Successive edits to a minibinder against a CRISPR type III-associated protein

The target was a CRISPR type III-associated protein domain-containing protein from Actinomycetes.

Target sequence: MVALTTAPQPQQLVVRIEFHGPFRVGTGLTRLGVATVDDDNPLPSASLKGLMRASARRLLPDGGLLIDQVFGAARRPSPWYWSDAVFPHDGVTRKPRARIAIDAELGVAQENHLFVADEHWARTAEFTVTKAAPLSPDETDEHLTVLACAAAGVHSLGGDRRRGLGWVTCTPLVPRLDDALLDRFEALRARTSAAASARPAPPTPRQTSSTARQEAHRG

Starting binder sequence: GSAPDFSEALRALRSGEVTVDEVQAQYDKLERENPDAAEESEQLGAMLNLLRVLEERSRERARQ

A model of the two together, with the target as the first chain:
């Protein structure tokens, strides 16, 4: 490693969020089973972490151990800290949205069956994931590679009213997603996939459901 | 396999053989024809988002 004019190894992920439509976050009281968020914190750290963990699982299907090392597990806290999303000045508004319900009895929908549902509107936000426990330089680079790609893989905040309302683009600003980072991520994918393939398959039927039974009899 | 290989899709995108929109069209077709493959569809969706971010950076580089 040659010392350059660039900064030393990053110790955090910085992500820009661009919103492509309205979103609803943390308004699912008991129905969603998550804590209610107020208008002062519309996109909390726990939601961002969960979205990124799900993205990491999709991008690294055989990488469960590495994902647990980065995001934490029941007996292993994450070495990283997620911030809440920070919005620019005047960056979030709440707008009511009328919805129409149809009266099934007579098919007349125009009576008093409109519902108002709150939506949040924003253009951009930013959040960070900061190292909060000691890691070697190699571990730090490995974790940031996973975190950056996981962030880039996020495309929805939830609230699927049509076909992915709440569409977003999450762009890593630090470290930037470039060809070198993606090459390192592909090496991680290959490594985790090779380790999973070397493990003996458990002695189970061909499928977990009734598919194995069907093959045995239809063959 | 019904799911495209990430490394093959990335190689084709990086070489200019395909665009992210072309890969998206293949994904949409797969999802339409295989509605029971939700886990594979979610994996491909995350891959496509990552590749869209990379493609946008490539276009920025080409303009400089």
């Amino acid at each position: 490693m040659v010392a350059l004019t660039t900064a030393p190894q990053p110790q955090q992920l910085v992500v820009r969020i661009e919103f492509h439509g309205p979103f609803r976050v943390g308004t699912g009281l008991t129905r969603l089973g998550v804590a209610t968020v107020d208008d002062d914190n519309p996109l909390p750290s726990a939601s961002l972490k969960g979205l990124m963990r799900a993205s990491a699982r999709r991008l690294l299907p055989d990488g469960g151990l590495l994902i647990d090392q980065v995001f934490g597990a029941a007996r292993r806290p994450s070495p990283w800290y997620w911030s809440d999303a920070v919005f620019p000045h005047d960056g979030v508004t709440r707008k009511p949205r009328a919805r129409i319900a149809i009266d099934a009895e007579l098919g007349v929908a125009q009576e008093n069956h409109l519902f108002v549902a709150d939506e949040h509107w924003a253009r951009t936000a930013e959040f960070t994931v900061t190292k909060a426990a000691p890691l070697s330089p190699d571990e730090t680079d490995e974790h940031l590679t996973v975190l950056a790609c996981a962030a880039a893989g996020v495309h929805s905040l939830g609230g699927d009213r049509r076909r992915g309302l709440g569409w977003v683009t999450c762009t890593p600003l630090v470290p930037r997603l470039d060809d070198a980072l993606l090459d390192r991520f592909e090496a991680l994918r290959a490594r985790t996939s090779a380790a999973a393939s070397a493990r003996p398959a458990p002695p189970t039927p061909r499928q977990t459901s009734s598919t194995a039974r069907q093959e045995a009899h239809r063959g | 396999g019904s799911a495209p290989d990430f490394s093959e899709a990335l190689r084709a995108l990086r070489s200019g053989e395909v665009t992210v929109d072309e890969v998206q069209a293949q994904y949409d077709k797969l999802e339409r024809e295989n509605p029971d493959a939700a886990e594979e569809s979610e994996q491909l969706g995350a891959m496509l988002n990552l590749l869209r971010v990379l493609e946008e950076r490539s276009r920025e580089r080409a303009r400089q």

All structures and binding effects described here were predicted by computation, and none was measured.

1. S7R+R57K was a predicted loss for binding. In the binder's first helix, Arg7 formed a salt bridge with target Glu186, which serine had only grazed. In its third helix, Lys57 gave up arginine's packing against target Arg176 and lay near the like-charged target Arg16, which may have outweighed the new bridge.

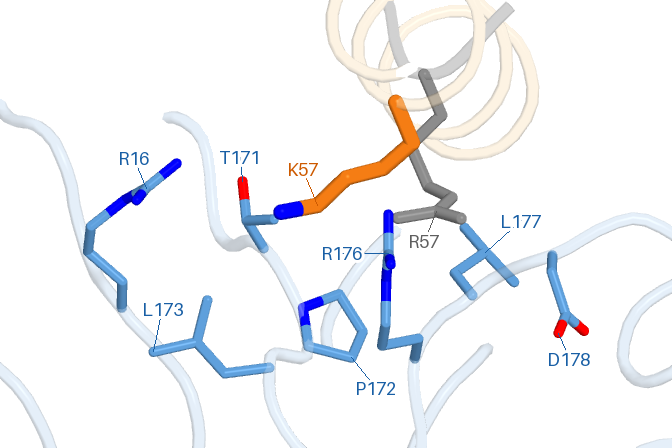
R57K is shown near target Arg16, Arg176 and Asp178, with the old side chain gray, the new one orange and target residues blue. Each close-up shows one of several predicted models, with close polar atoms joined by dashes; the discussion ignores those that don't recur across predictions.

2. When introduced into the starting binder, L50F impaired predicted binding. Leu50, in the third helix, had rested in a nonpolar patch formed by target Cys149, Ala152 and Leu177. The variant could not be placed reliably, so its contacts offered no explanation.

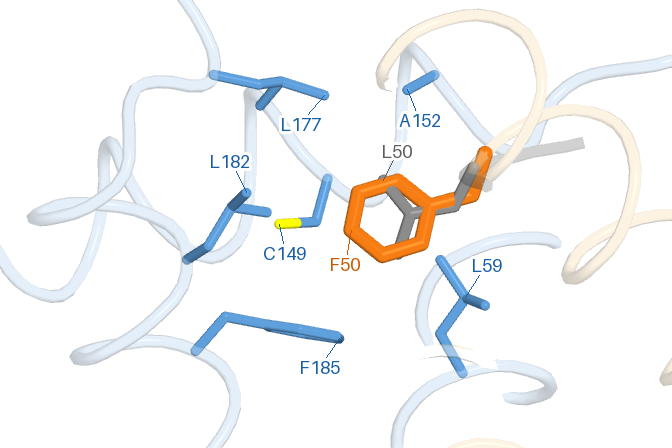
L50F is shown with target Leu59, Cys149, Ala152 and Leu177.

3. Versus the parent sequence, E42M+L54D was predicted to be a far weaker binder. Its position on the target was uncertain. The edits removed binder Glu42's salt bridge with target Arg58 and put an acid where binder Leu54 had met target Asp178 and Leu182. Either the lost bridge or an acid in those acidic and oily surroundings could have been costly.

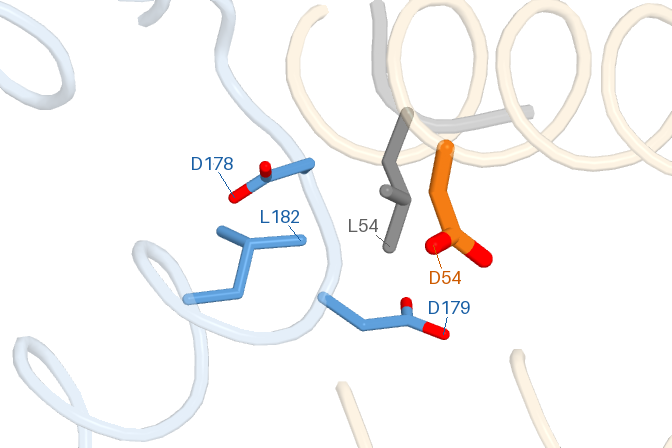
L54D is shown with target Asp178, Asp179 and Leu182.

4. For L10F, the computed verdict was an equivalent binder, and the edit was not kept. Phe10 lay against target Leu182 and Glu186, as leucine had. Binder Phe6 gained contact with target Leu59 while binder Arg14 lost packing against target Asp179, suggesting that the ring was accommodated without net benefit.

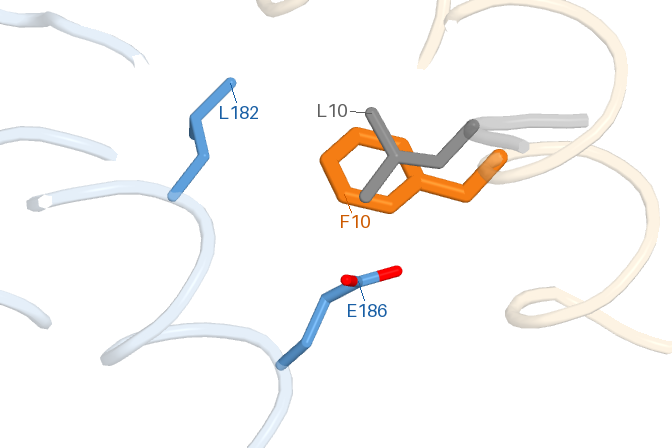
L10F is shown with target Leu182 and Glu186, the old binder laid onto the new pose.

5. With R57K alone, the binder was expected to bind less readily. No dependable model of the complex emerged. Lysine preserved the charge, so the broad guanidinium group of binder Arg57, which had lain against target Arg176, probably mattered. This edit could also have accounted for the loss in step 1.

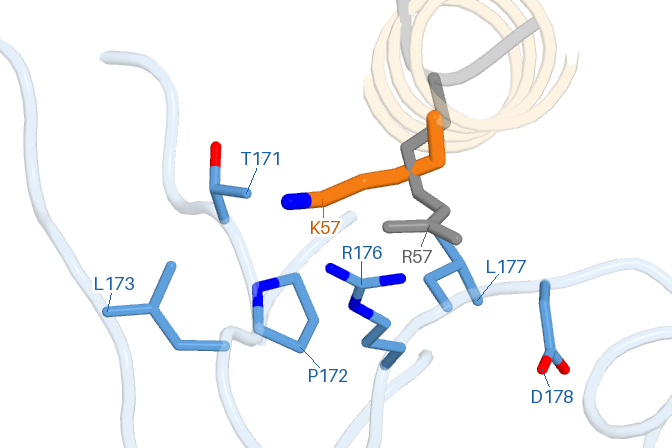
R57K is shown with target Arg176, Leu177 and Asp178.

6. The predicted affinity of N49R came out behind that of the parent sequence. Binder Asn49 had hydrogen-bonded to target His155 and the backbone of target Gly153. The variant's placement was unreliable, but a long arginine may have been unable to reproduce such close bonds to the loop.

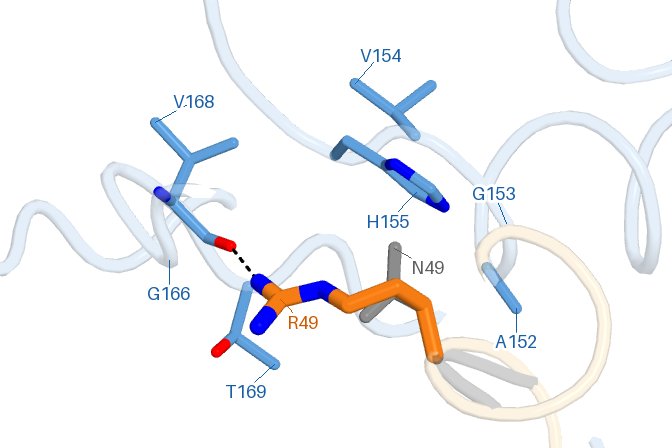
N49R is shown with target Gly153, Val154 and His155.

7. S2P+R61A was a non-event for predicted binding and was set aside. Binder position 2, in a loop, made no lasting target contact as either residue. Binder Ala61 lost arginine's salt bridge with target Asp179 and merely brushed target Arg176, so that bridge near the helix end appeared dispensable.

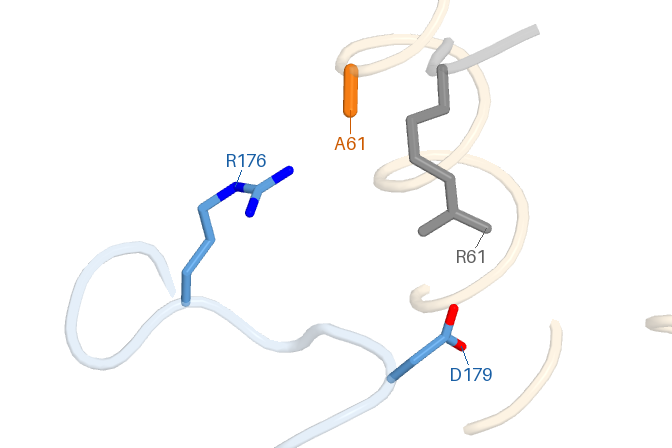
R61A is shown with target Arg176 and Asp179.

8. Introducing L54F improved predicted binding, and the variant became the parent sequence. Binder Leu54 had touched target Asp178 and Leu182; phenylalanine kept these and also reached target Leu177 and Asp179. The larger ring probably covered more of the nonpolar surface around the target's leucines.

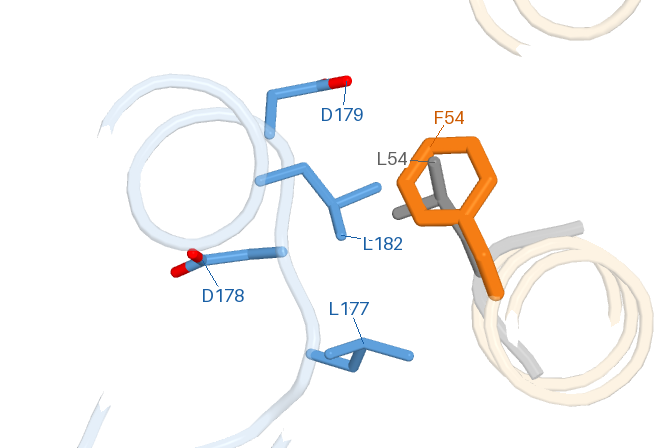
L54F is shown with target Leu177, Asp178, Asp179 and Leu182.

9. Against the new parent sequence, Q24D+A46F was predicted to be the weaker binder. Asp24, in the binder's second helix, gained a salt bridge with target Arg162. Binder Phe46 retained alanine's contacts with target Arg58 and Leu59 and added Ser55, Gly153 and His155. These gains did not explain the loss, although the ring may have crowded the site.

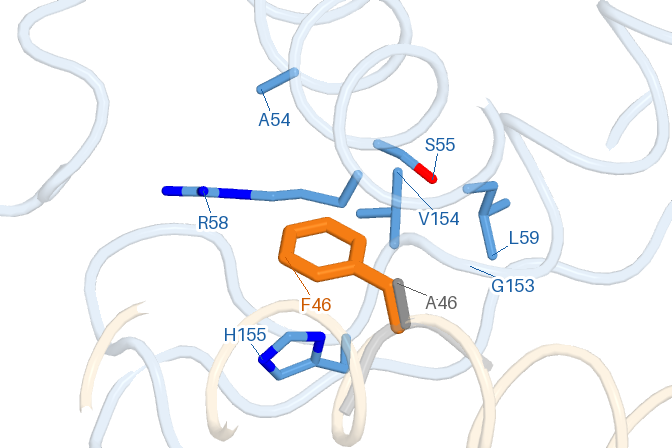
A46F is shown with target Ser55, Arg58, Leu59, Gly153 and His155.

10. For L50F, now alongside binder Phe54, the computed verdict was a severely impaired binder. Again no trustworthy arrangement replaced leucine's fit against target Cys149, Ala152 and Leu177. The ring may have been hard to seat among the binder residues then surrounding it.

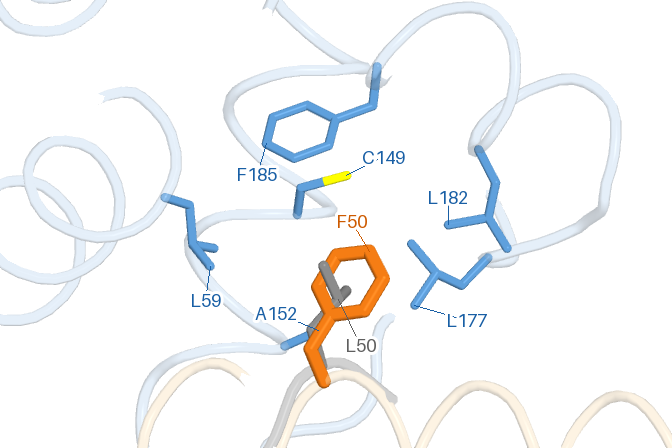
L50F is shown with target Cys149, Ala152, Leu177 and Leu182.

11. With F54L+E60S, the binder was expected to engage the target less readily. Returning binder position 54 to leucine surrendered contact with target Leu177 and Asp179, while binder Ser60 lost glutamate's salt bridge with target Arg16. The result agreed with step 8, though either edit could have contributed.

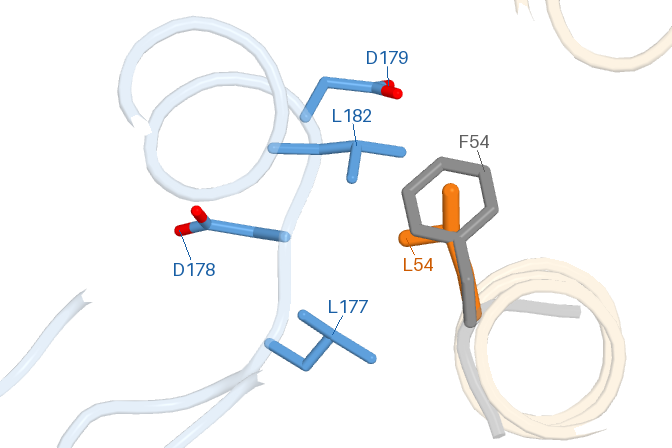
F54L is shown with target Leu177, Asp178, Asp179 and Leu182.

12. The predicted affinity of S7K+R14N came out far behind, and the complex could not be modelled with confidence. Binder Ser7 had hydrogen-bonded to target Glu186, and binder Arg14 had formed salt bridges with target Asp179 and Asp183. A short, neutral asparagine could not supply that charge pairing, a plausible cause that this double edit did not isolate.

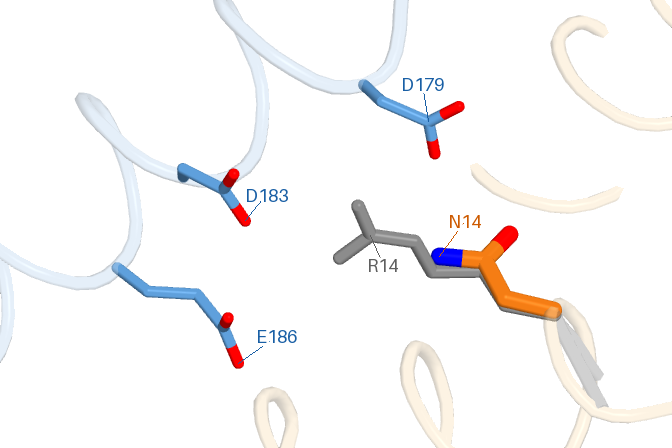
R14N is shown with target Asp179, Asp183 and Glu186, the variant laid onto the earlier design's pose.

13. Q43T+N49S was a predicted gain for binding, and both edits were carried forward. Binder Thr43 lay against target Arg58, as glutamine had. Binder Ser49 kept asparagine's contacts with target Gly153 and His155 and its hydrogen bond to the Val154 backbone, and added another to the backbone of target Ala152. A small hydroxyl may have suited this loop, although Thr43 could have shared the credit.

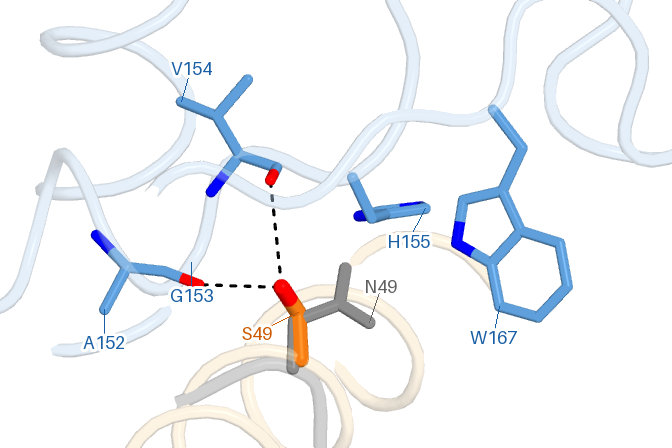
N49S is shown with target Ala152, Gly153, Val154 and His155.

14. When introduced, L50I+V53M left predicted binding about the same and was not retained. Binder Ile50 exchanged contact with target Leu177 for Gly153 and lost a backbone hydrogen bond to target Ala152. Binder Met53 added target Cys170 to valine's partners, Ala152, Thr171 and Leu177. The nonpolar contacts seemed to have been redistributed without overall gain.

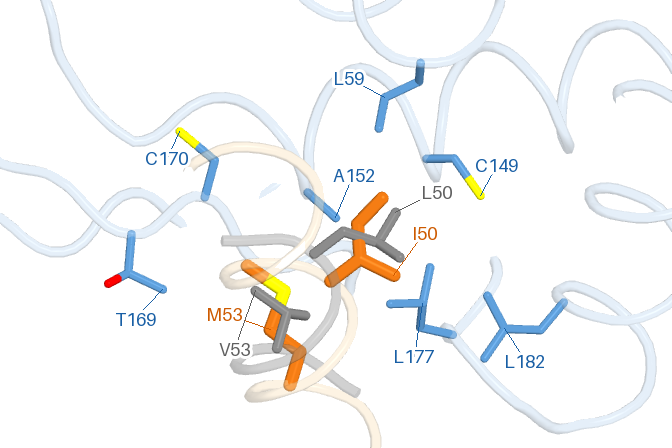
L50I+V53M is shown with target Leu59, Cys149, Ala152, Cys170 and Leu177.

15. Versus the parent sequence, F6W was the weaker binder in the prediction. Binder Trp6 kept phenylalanine's contacts with target Phe185 and Arg189, reached target Leu59 and Glu186, and hydrogen-bonded to the latter. The contacts did not account for the decline; the bulkier indole may have fitted with some strain.

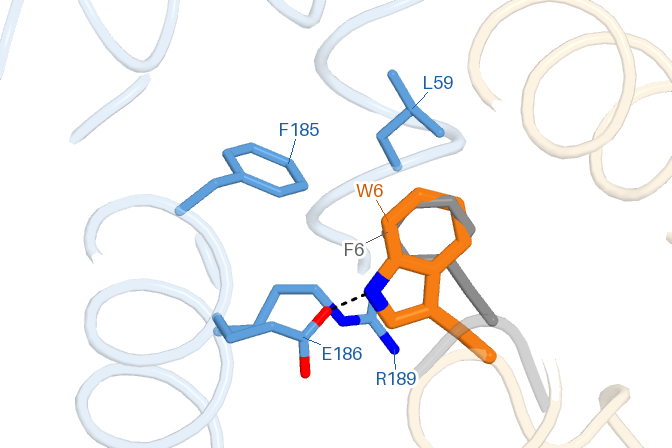
F6W is shown with target Leu59, Phe185, Glu186 and Arg189.

16. For A46T+S58M, the computed verdict was an improved binder, which became the parent sequence. Binder Thr46 kept alanine's contacts with target Arg58, Leu59 and Gly153, reached Ser55 and hydrogen-bonded to Arg58. Binder position 58 stayed clear of the target, while binder Arg57 and Arg61 gained salt bridges with target Asp178. Threonine's compact, polar side chain was the likelier cause, but an indirect effect of methionine remained possible.

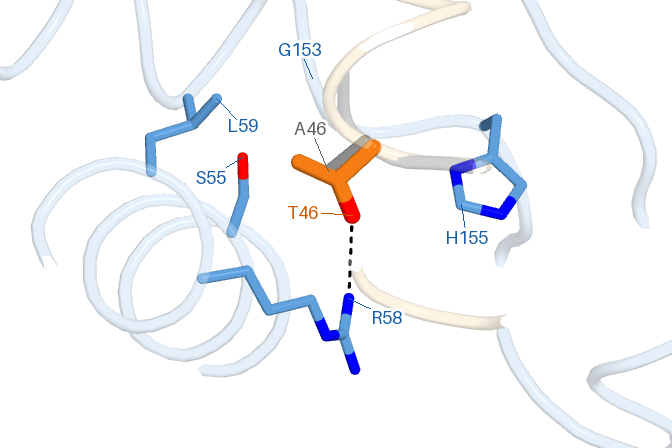
A46T is shown with target Ser55, Arg58, Leu59 and Gly153.

17. With F6V+R57N, the binder was expected to bind less readily. Binder Val6 touched only target Arg189, losing Phe185 and Glu186. Binder Asn57 hydrogen-bonded to target Arg176 and the Leu177 backbone but forfeited the salt bridge with target Asp178. The new bonds apparently did not compensate for the lost ring and charge.

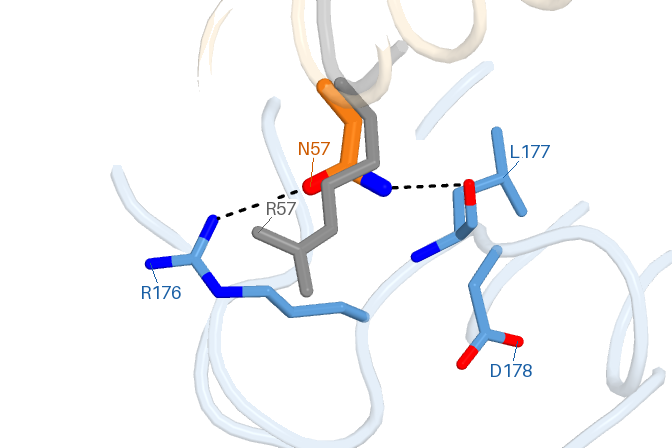
R57N is shown with target Arg176, Leu177 and Asp178.

18. The predicted affinity of M47Q+L50F came out even, leaving the parent sequence unchanged. Binder position 47 hardly met the target as either residue. Binder Phe50 kept leucine's contacts and extended to target Leu182 and Phe185. Unlike in steps 2 and 10, the ring was tolerated, perhaps because of Gln47 or the edits adopted since, so its cost appeared to depend on context.

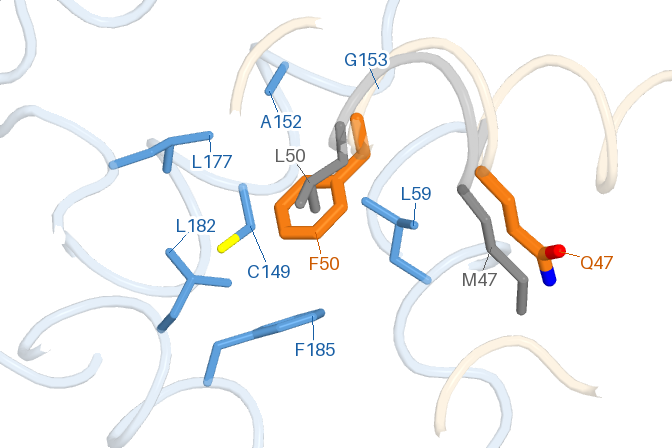
L50F+M47Q is shown with target Leu59, Cys149, Ala152, Leu177, Leu182 and Phe185.

The best design was that of step 16, carrying Q43T+A46T+N49S+L54F+S58M. It was predicted to bind far better than the starting binder, with a confidently modelled interface.

Final binder sequence: GSAPDFSEALRALRSGEVTVDEVQAQYDKLERENPDAAEESETLGTMLSLLRVFEERMRERARQ

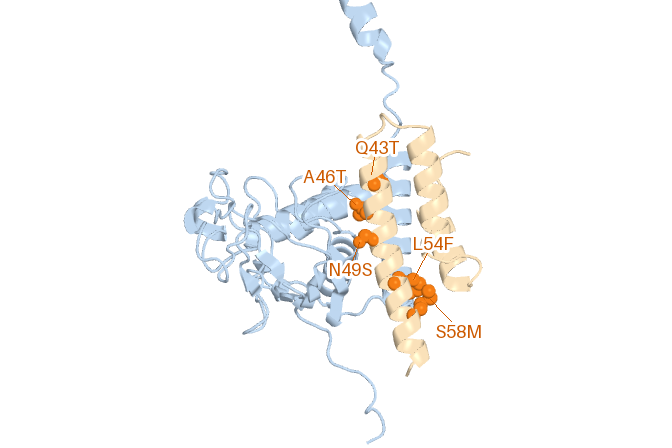
The final complex is shown with the target pale blue, the binder pale orange and side chains that differ from the start as orange spheres.

The predictions favored a nonpolar center on the binder's third helix: Leu50 and Val53 against target Ala152 and Leu177, and Phe54 against target Leu177 and Leu182. Phe54 was the only gain traced to a single edit. Nearby, they favored small hydroxyl residues, each adopted with a partner edit: Thr46 at target Arg58, and Ser49 at the backbone of target Ala152 and Val154. On the first helix, they favored Phe6 against target Phe185 and Arg189, with leucine or phenylalanine at position 10 against target Leu182.

Around this center, the preferred designs kept binder Arg14 at target Asp179 and Asp183, binder Arg57 at target Arg176 and Asp178, and binder Glu42 at target Arg58. The predictions disfavored tryptophan at binder position 6, arginine at 49, lysine at 57 and, in most settings, phenylalanine at 50. On the weaker evidence of paired edits, they also disfavored valine at 6, asparagine at 14 or 57, methionine at 42, phenylalanine at 46 and aspartate at 54.